# Changes to a nanobody against a small-domain methyltransferase

The target was a methyltransferase small domain-containing protein from Lactobacillales; the sequence used may be one domain of it. Proteins of this family generally transfer methyl groups to other molecules. The binder was a nanobody, numbered sequentially along the chain.

Target sequence: MQVTLQTGERINTMYGDQIKIIQSNEVFSFSIDAVLLAHFIEPRKGGRGLTVDLGTGNGAIALFIAHKVVGQIVGVEIQARLADMATRSVKLNKLDDKITIINDDMRNIFSNVQPGKAEMVVANPPYFRIDSQQTVLKENPYYAIARHELKADLALVTQTANKLLKNKGHFYMVHRPDRLFEILAALQRAHLYPKRLQFIYPKPASEANMVLIDAIKDGDSTGARILPPLTIHEKDGQYQQAILDIYQGRQ

Starting design: EVQLQESGGGLVQAGGSLRLSCAASGSSIRYLQVGWYRQAPGKQREVVAVIFTDDDTVYVDSVKGRFTISRDNAKNTVYLQMNSLKPEDTAVYYCNVLQGILDEPDEWGKGTLVTVSS

The predicted pose of the binder on its target:
Amino acid sequence: MQVTLQTGERINTMYGDQIKIIQSNEVFSFSIDAVLLAHFIEPRKGGRGLTVDLGTGNGAIALFIAHKVVGQIVGVEIQARLADMATRSVKLNKLDDKITIINDDMRNIFSNVQPGKAEMVVANPPYFRIDSQQTVLKENPYYAIARHELKADLALVTQTANKLLKNKGHFYMVHRPDRLFEILAALQRAHLYPKRLQFIYPKPASEANMVLIDAIKDGDSTGARILPPLTIHEKDGQYQQAILDIYQGRQ
Amino acid sequence: EVQLQESGGGLVQAGGSLRLSCAASGSSIRYLQVGWYRQAPGKQREVVAVIFTDDDTVYVDSVKGRFTISRDNAKNTVYLQMNSLKPEDTAVYYCNVLQGILDEPDEWGKGTLVTVSS
């Protein structure tokens, strides 16, 4: 079946043209946070287990991690237009045998996924985006819906992740560092214990504007690692080599 | 370094046809993913059609069934066959390789003007 683009959509590539993704500035465009989160993910046991992407948007993270996992990936997205973009992107990459997109509220995920079965759960909520240059305008109805759902719902995301995960399964999230206490409190209440944190800096001598978190269900409450920082740009605005390596799939 | 050159535009009556050419040099088109784009006056550039390395194609809904993208590896050229042209197809047409998600904004050629009169 041939994929068709709607007006205002475009196709971008990732990993040296290996991955194609449908985007739209009017509706939804992901930012570098999805790229960095996808790179940050380290599948256990060869990636053979189930992965769930909560609030998958246009499917970016699911598409970007598909090469890292052998198992199935399920993305859930409440907005029908975004779920449709994600489904078409999955078909465009011929990954519809590995990635399933569900248009539903994540509160209903257990109609489609058994509790306690996921090795990994991932969340990159649009409300948490830091890069205002890539943020969809606040007046956009798709952004307003996503932001409202996720602003109220840090507890929902972490508690849903706990219910989805098998014991010692991993939860991955990107979020704003200025909300760190709230994030850690929500994780603790959901019995998700951070193992790795990495702070992301837009440029040298700046404050961090993103944090990547890898937490383990019923993990050890001690031993968390704060990884070396990752800086996105040089002072002149060009991407640092580490970012270009991630983008090209070198790792 | 690949260079792409557009040609084939012109003035045509509604219902007519044109074929645009995107000639590549510096690399073989068999390894490229190429899009045709258009920009009408006062509007943003939009994708029209894309051809991938495995010859799968994607079209924007407004041209599906009327336009066909294809490649000729021997001539190192990507074509856009435009049939049943409408006045709203009037634009400057560009070809380019697909942009990576972190790429700097692409450099664009001069394009080739297509004017469809009613």

All structures here were modelled, and whether each change helped or hurt binding was likewise computed, never checked by experiment.

In the starting model, the nanobody used CDR2, CDR3 and nearby framework residues. V47 and V58 lay against the target's L5, with V58 also reaching V3 and I11. F52 covered the target's K20 and L92, while D54 and D56 formed salt bridges with its K94. In CDR3, the backbone of Q99 hydrogen-bonded to the target's N12 and T13. I101 sat in a largely greasy pocket that included the target's M14, F30, V35 and F64. L102 rested on the target's I32, Y239 and Y247, and D103 hydrogen-bonded to Y247.

## Trial 1: Q33D + Q99P

Here is what Q33D + Q99P did to this binder: it raised the predicted affinity, and both changes were carried forward. Q33, in CDR1, had made only light contact with the target's T13, D17 and K20; D33 placed a negative charge near D17, which is also negative. P99, in CDR3, kept the backbone hydrogen bonds to N12 and T13. V47 lost its contact with L5, and Y59 its contact with Q2. Proline's stiffness may have helped hold the loop in shape, but the pair was not separated.

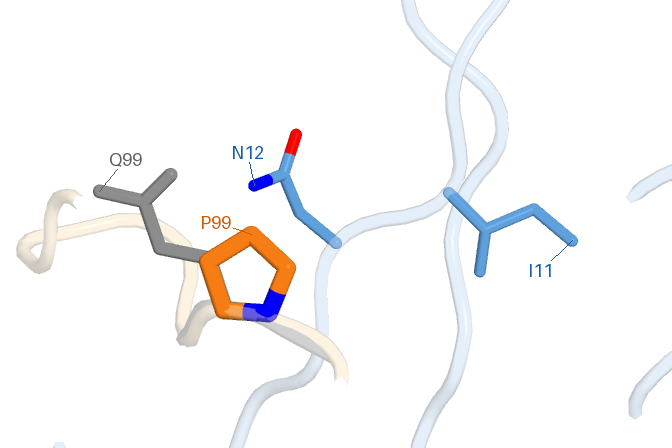
Close-up of Q99P, with the old side chain in gray, the new one in orange and the target's I11 and N12 in blue. Here and below, any dashes link polar atoms that lie close in one sampled model; some don't hold up in repeat predictions, and the text doesn't count them.

## Trial 2: V34I + F52L

Predicted binding to the target, given V34I + F52L, rose again, and this pair joined the current lead. Residue 34, in CDR1, had no lasting contact with the target before or after the change. At position 52, in CDR2, phenylalanine had covered the target's K20 and L92, whereas the smaller leucine touched them only lightly. The contacts therefore do not explain the gain.

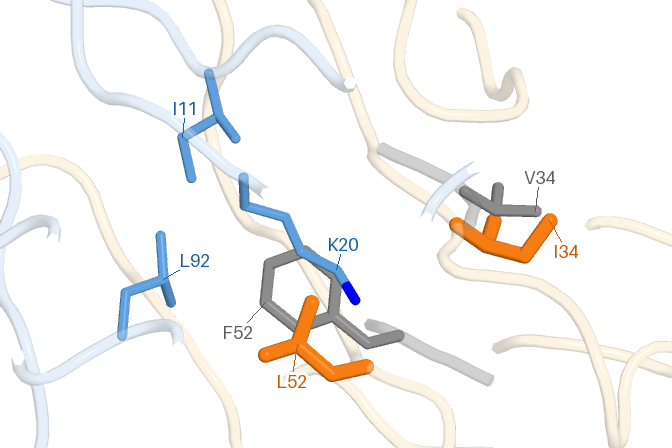
Close-up of V34I and F52L beside the target's I11, K20 and L92.

## Trial 3: L98Y + G100F

There was reason to expect that L98Y + G100F would make binding much weaker, so the current lead stayed in place. Both residues are in CDR3. L98 had rested on the target's T13, and the backbone of G100 had hydrogen-bonded to N12. The model gave no reliable placement for the variant, so its new contacts could not be read. One possible reason is that two larger aromatic side chains were too bulky for this part of the interface.

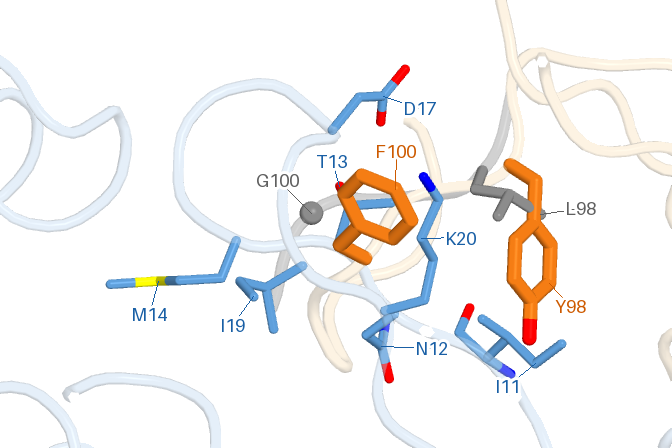
Close-up of L98Y and G100F, with the variant laid onto the earlier design's pose, near target residues including N12, T13, M14 and D17.

## Trial 4: G100S + L102F

It was binding to the target that was assessed for the G100S + L102F variant, which was predicted to bind about as strongly as the current lead; neither change was kept. S100 retained the backbone hydrogen bond to the target's N12. L102 had lain against Y239 and Y247; F102 kept only Y247, and neighboring I101 lost its own contact with Y247. The small serine and the still hydrophobic phenylalanine may have preserved enough of the original character.

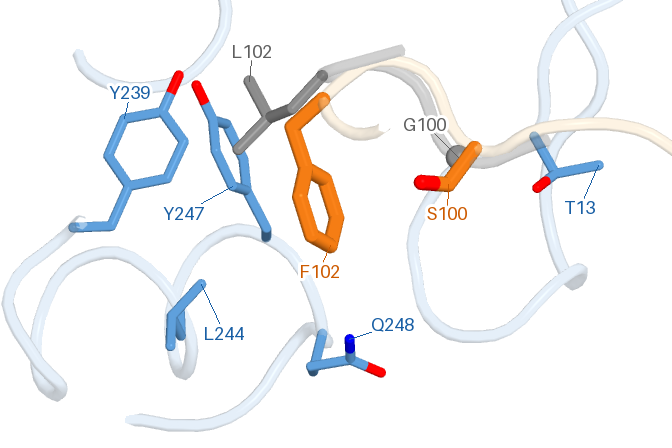
Close-up of G100S and L102F near the target's T13, Y239, L244, Y247 and Q248.

## Trial 5: D33S + D106L

Here is what D33S + D106L did to this binder: it improved predicted binding, and both changes entered the current lead. D33 had formed a salt bridge with the target's K20 but also sat near the negatively charged D17. S33 gave up that salt bridge and hydrogen-bonded to D17 instead. Removing the repulsion between two acids may have contributed. Residue 106, in CDR3, made no lasting target contact either way. Elsewhere, V47 regained L5, L52 settled against L92 and L102 against I32, while V60 lost L5 and D61 lost a hydrogen bond to T7. The pair leaves the share of each change open.

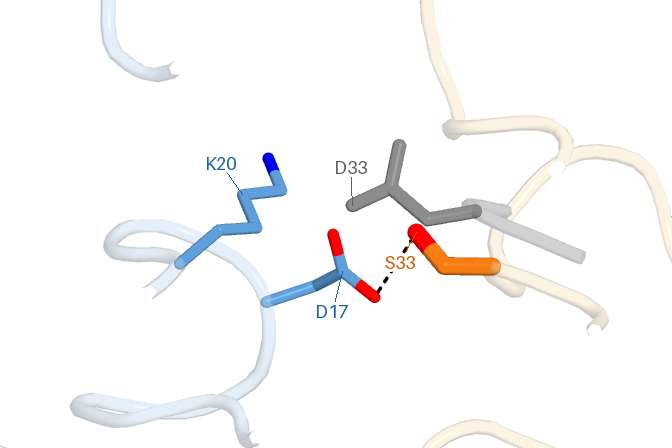
Close-up of D33S beside the target's D17 and K20.

## Trial 6: G100N + L102F

Predicted binding to the target, given G100N + L102F, stayed about level, and the current lead was left unchanged. N100 formed a backbone hydrogen bond to the target's N12, where G100 had made only light contacts. F102 kept I32 and Y247, reached S31 and V35, and lost Y239. I101 lost both its packing and its backbone hydrogen bond with Y247, and V47 lost L5. These gains and losses may have roughly offset each other.

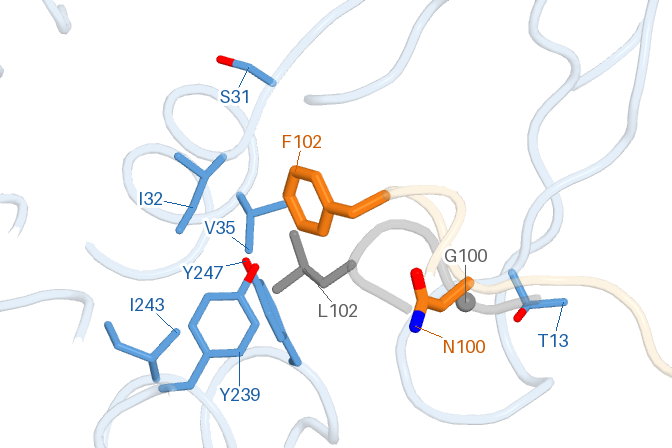
Close-up of G100N and L102F among target residues including I32, V35, Y239 and Y247.

## Trial 7: V58L + L102I

There was reason to expect that V58L + L102I would make binding weaker, and neither change was adopted. V58, in CDR2, had nestled against the target's V3, L5 and I11; L58 lost V3 and touched L92 instead. I102 kept Y239 and Y247 but lost I32. I101 also lost its contact with N12 and its backbone hydrogen bond to Y247, although it gained packing on T13. The longer leucine may have fitted less well at position 58, but the pair does not prove it.

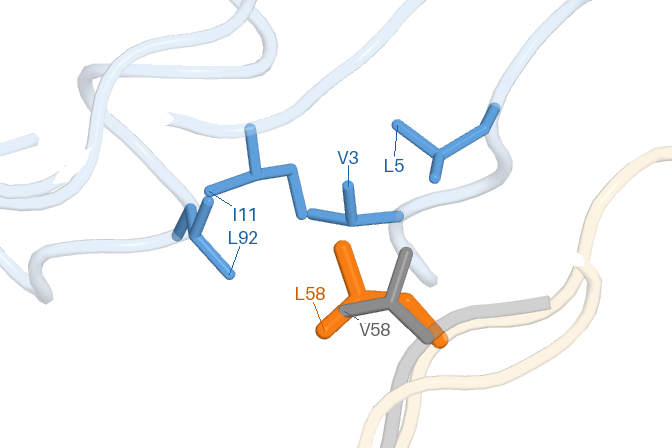
Close-up of V58L beside the target's V3, L5, I11 and L92.

## Trial 8: T53N + L102I

The T53N + L102I variant was next assessed for binding to the target, and it was predicted to bind about as strongly as the current lead, which remained unchanged. T53, in CDR2, had only brushed the target's D17 and K20. The side chain of N53 hydrogen-bonded to K20 and to the backbone of D17. I102 kept I32, Y239 and Y247, and its backbone hydrogen-bonded to Y239. Against this, V47 lost L5 and I101 lost its backbone hydrogen bond to Y247. The added polar contacts may have been offset by those losses.

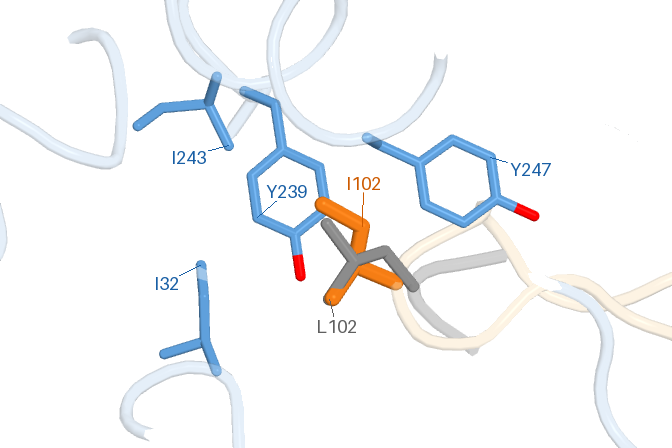
Close-up of L102I near the target's I32, Y239, I243 and Y247.

## Trial 9: V58A + I101D

Here is what V58A + I101D did to this binder: it lowered the predicted affinity greatly, and the current lead stood. A58 kept the target's V3 and L5 but lost I11. D101 still touched M14, F30 and Y247, but lost N12, F64 and the backbone hydrogen bonds to T13 and Y247. New contacts between CDR2 and the target's M1 did not make up for this. A charged side chain in a mostly hydrophobic pocket is a likely reason, though the smaller A58 may also have contributed.

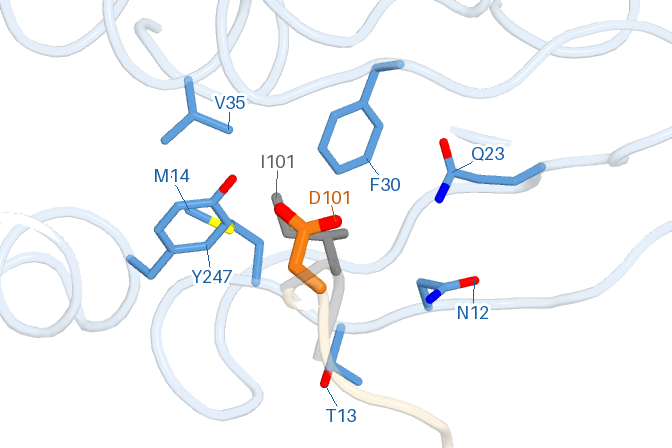
Close-up of I101D among target residues including N12, M14, F30, V35 and Y247.

## Trial 10: L52F + L102F

Predicted binding to the target, given L52F + L102F, dropped, and neither change was retained. F52 touched the target's K20 and L92, as L52 had, and added I11. F102 kept I32, Y239 and Y247 while adding S31 and V35. V58 lost V3, a modest loss beside those gains. The contacts do not account for the drop, though it agrees with the earlier gain from a pair containing F52L.

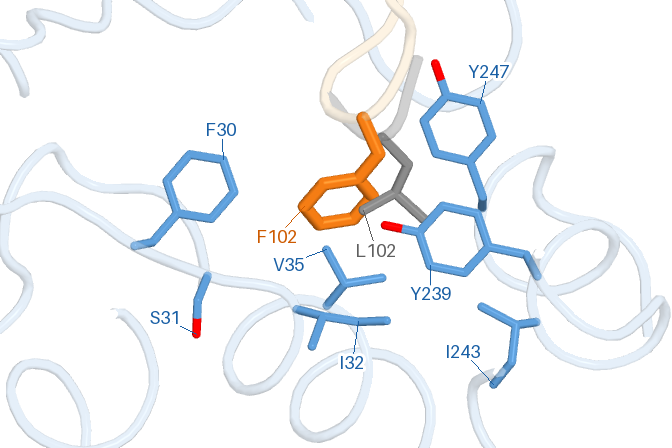
Close-up of L102F near target residues including I32, V35, Y239 and Y247.

## Trial 11: L98V + L102V

There was reason to expect that L98V + L102V would make binding weaker, so the current lead was kept. V98 held the target's I11 but lost T13. V102 kept Y239 and Y247 and gained L244, but lost I32. Although E104 formed a new salt bridge with R10, D103 lost its hydrogen bond to Y247, and I101 lost F64 and its backbone hydrogen bond to Y247. The shorter valines may have filled the surface less well.

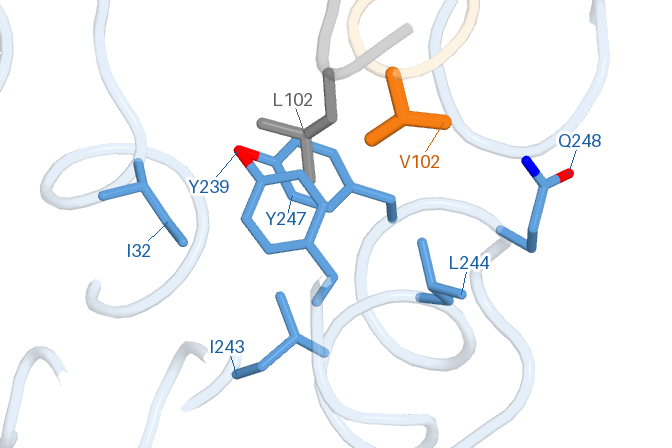
Close-up of L102V near target residues including I32, Y239, L244 and Y247.

## Trial 12: S33Q + D55G

Assessed for binding to the target, the S33Q + D55G variant was predicted to bind less strongly than the current lead, which was unchanged. S33 had hydrogen-bonded to the target's D17; Q33 made only loose contact with T13, D17 and K20. Residue 55, in CDR2, had no lasting target contact before or after, and L52 lost L92. Losing the hydrogen bond to D17 may have mattered, but D55G was not tested apart.

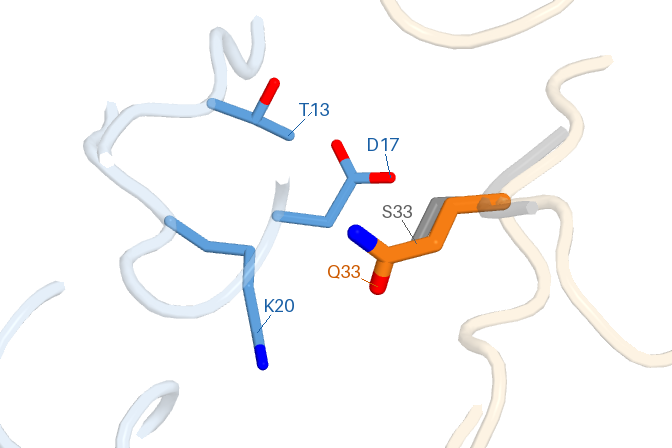
Close-up of S33Q beside the target's T13, D17 and K20.

## Trial 13: I101V + D103E

Here is what I101V + D103E did to this binder: it left predicted affinity about the same, and the current lead was retained. V101 kept the target's N12, M14, F30 and Y247 and the backbone hydrogen bonding with T13, but lost F64 and the backbone hydrogen bond to Y247. E103 still lay against Y247 without the hydrogen bond D103 had made. Both replacements kept the original chemical character, which may explain the small effect.

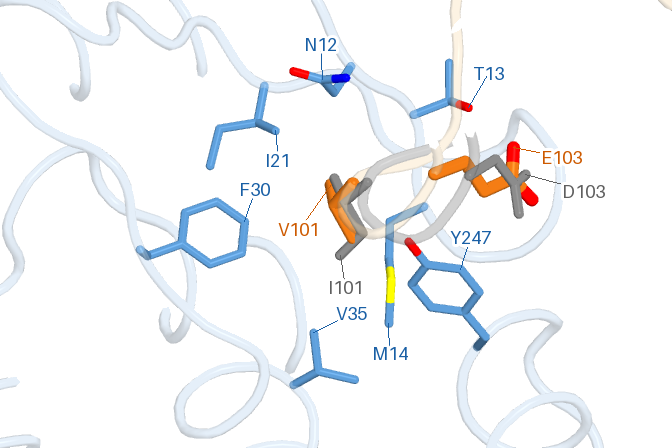
Close-up of I101V and D103E among target residues including N12, M14, F30 and Y247.

## Trial 14: D56N + G100W

Predicted binding to the target, given D56N + G100W, fell sharply, and neither change was accepted. N56 lost the salt bridge with the target's K94, leaving faint contact with K94 and L92. W100 lay against Y247 and Q248, but I101 lost F64 and its backbone hydrogen bond to Y247, and L102 lost I32. Loss of a charge pair and the bulk of tryptophan are both plausible reasons, and the trial cannot separate them.

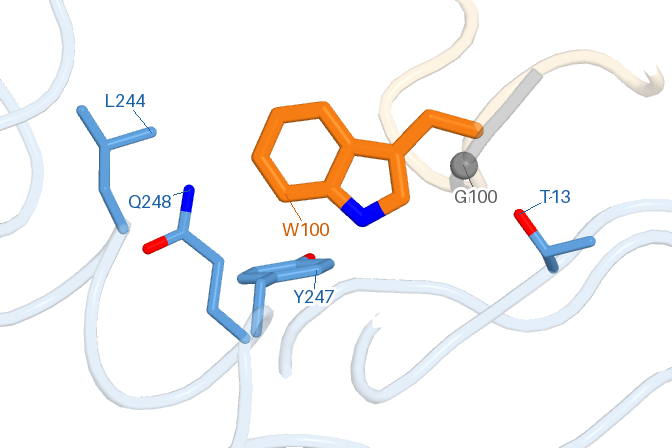
Close-up of G100W near the target's T13, L244, Y247 and Q248.

## The final design

The overall best was the lead set in trial 5, carrying Q33S, V34I, F52L, Q99P and D106L relative to the start. It was predicted to bind far more strongly than the starting design.

Final design: EVQLQESGGGLVQAGGSLRLSCAASGSSIRYLSIGWYRQAPGKQREVVAVILTDDDTVYVDSVKGRFTISRDNAKNTVYLQMNSLKPEDTAVYYCNVLPGILDEPLEWGKGTLVTVSS

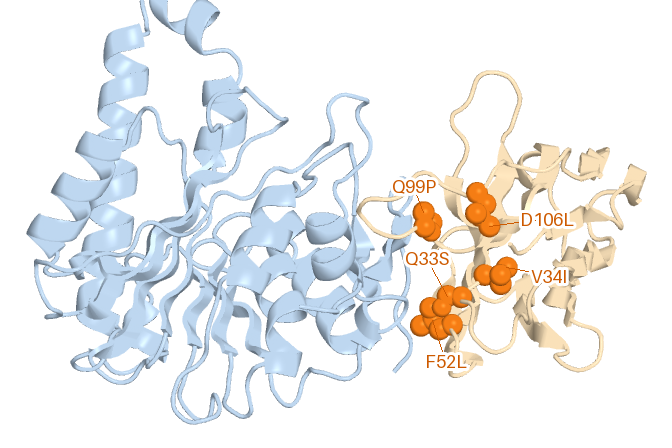
The whole final complex, with the target in pale blue, the binder in pale orange and the side chains that differ from the start as orange spheres.

## What this target wants from a binder

The predictions favored a hydrophobic CDR3 tip. Position 101 suited isoleucine and tolerated valine, while aspartate appeared in a pair that did far worse. At 102, leucine was never bettered: phenylalanine and isoleucine gave mixed results in pairs, and valine appeared in a weaker one. Leucine at 98 also outlasted pairs carrying tyrosine or valine.

Position 100 favored a small residue. Serine and asparagine were tolerated alongside L102F, whereas pairs with phenylalanine or tryptophan did far worse. Proline at 99 belonged to a successful pair and kept the backbone hydrogen bonds to the target's N12 and T13.

In CDR2, valine at 58 suited the patch formed by the target's V3, L5 and I11; pairs with leucine or alanine there were weaker. Leucine at 52 was favored over phenylalanine in two paired comparisons, for reasons the contacts do not show. Acidic residues at 54 and 56 matched the target's positive K94, and losing the one at 56 accompanied a large drop.

Near the target's D17, serine at 33 was the best choice tried, ahead of aspartate and glutamine, though always with a second change. The predictions therefore advise against an acid beside D17, a charge in the pocket around 101, or a large aromatic at 100. The gains that came with V34I and D106L, away from the contacts, remain unexplained.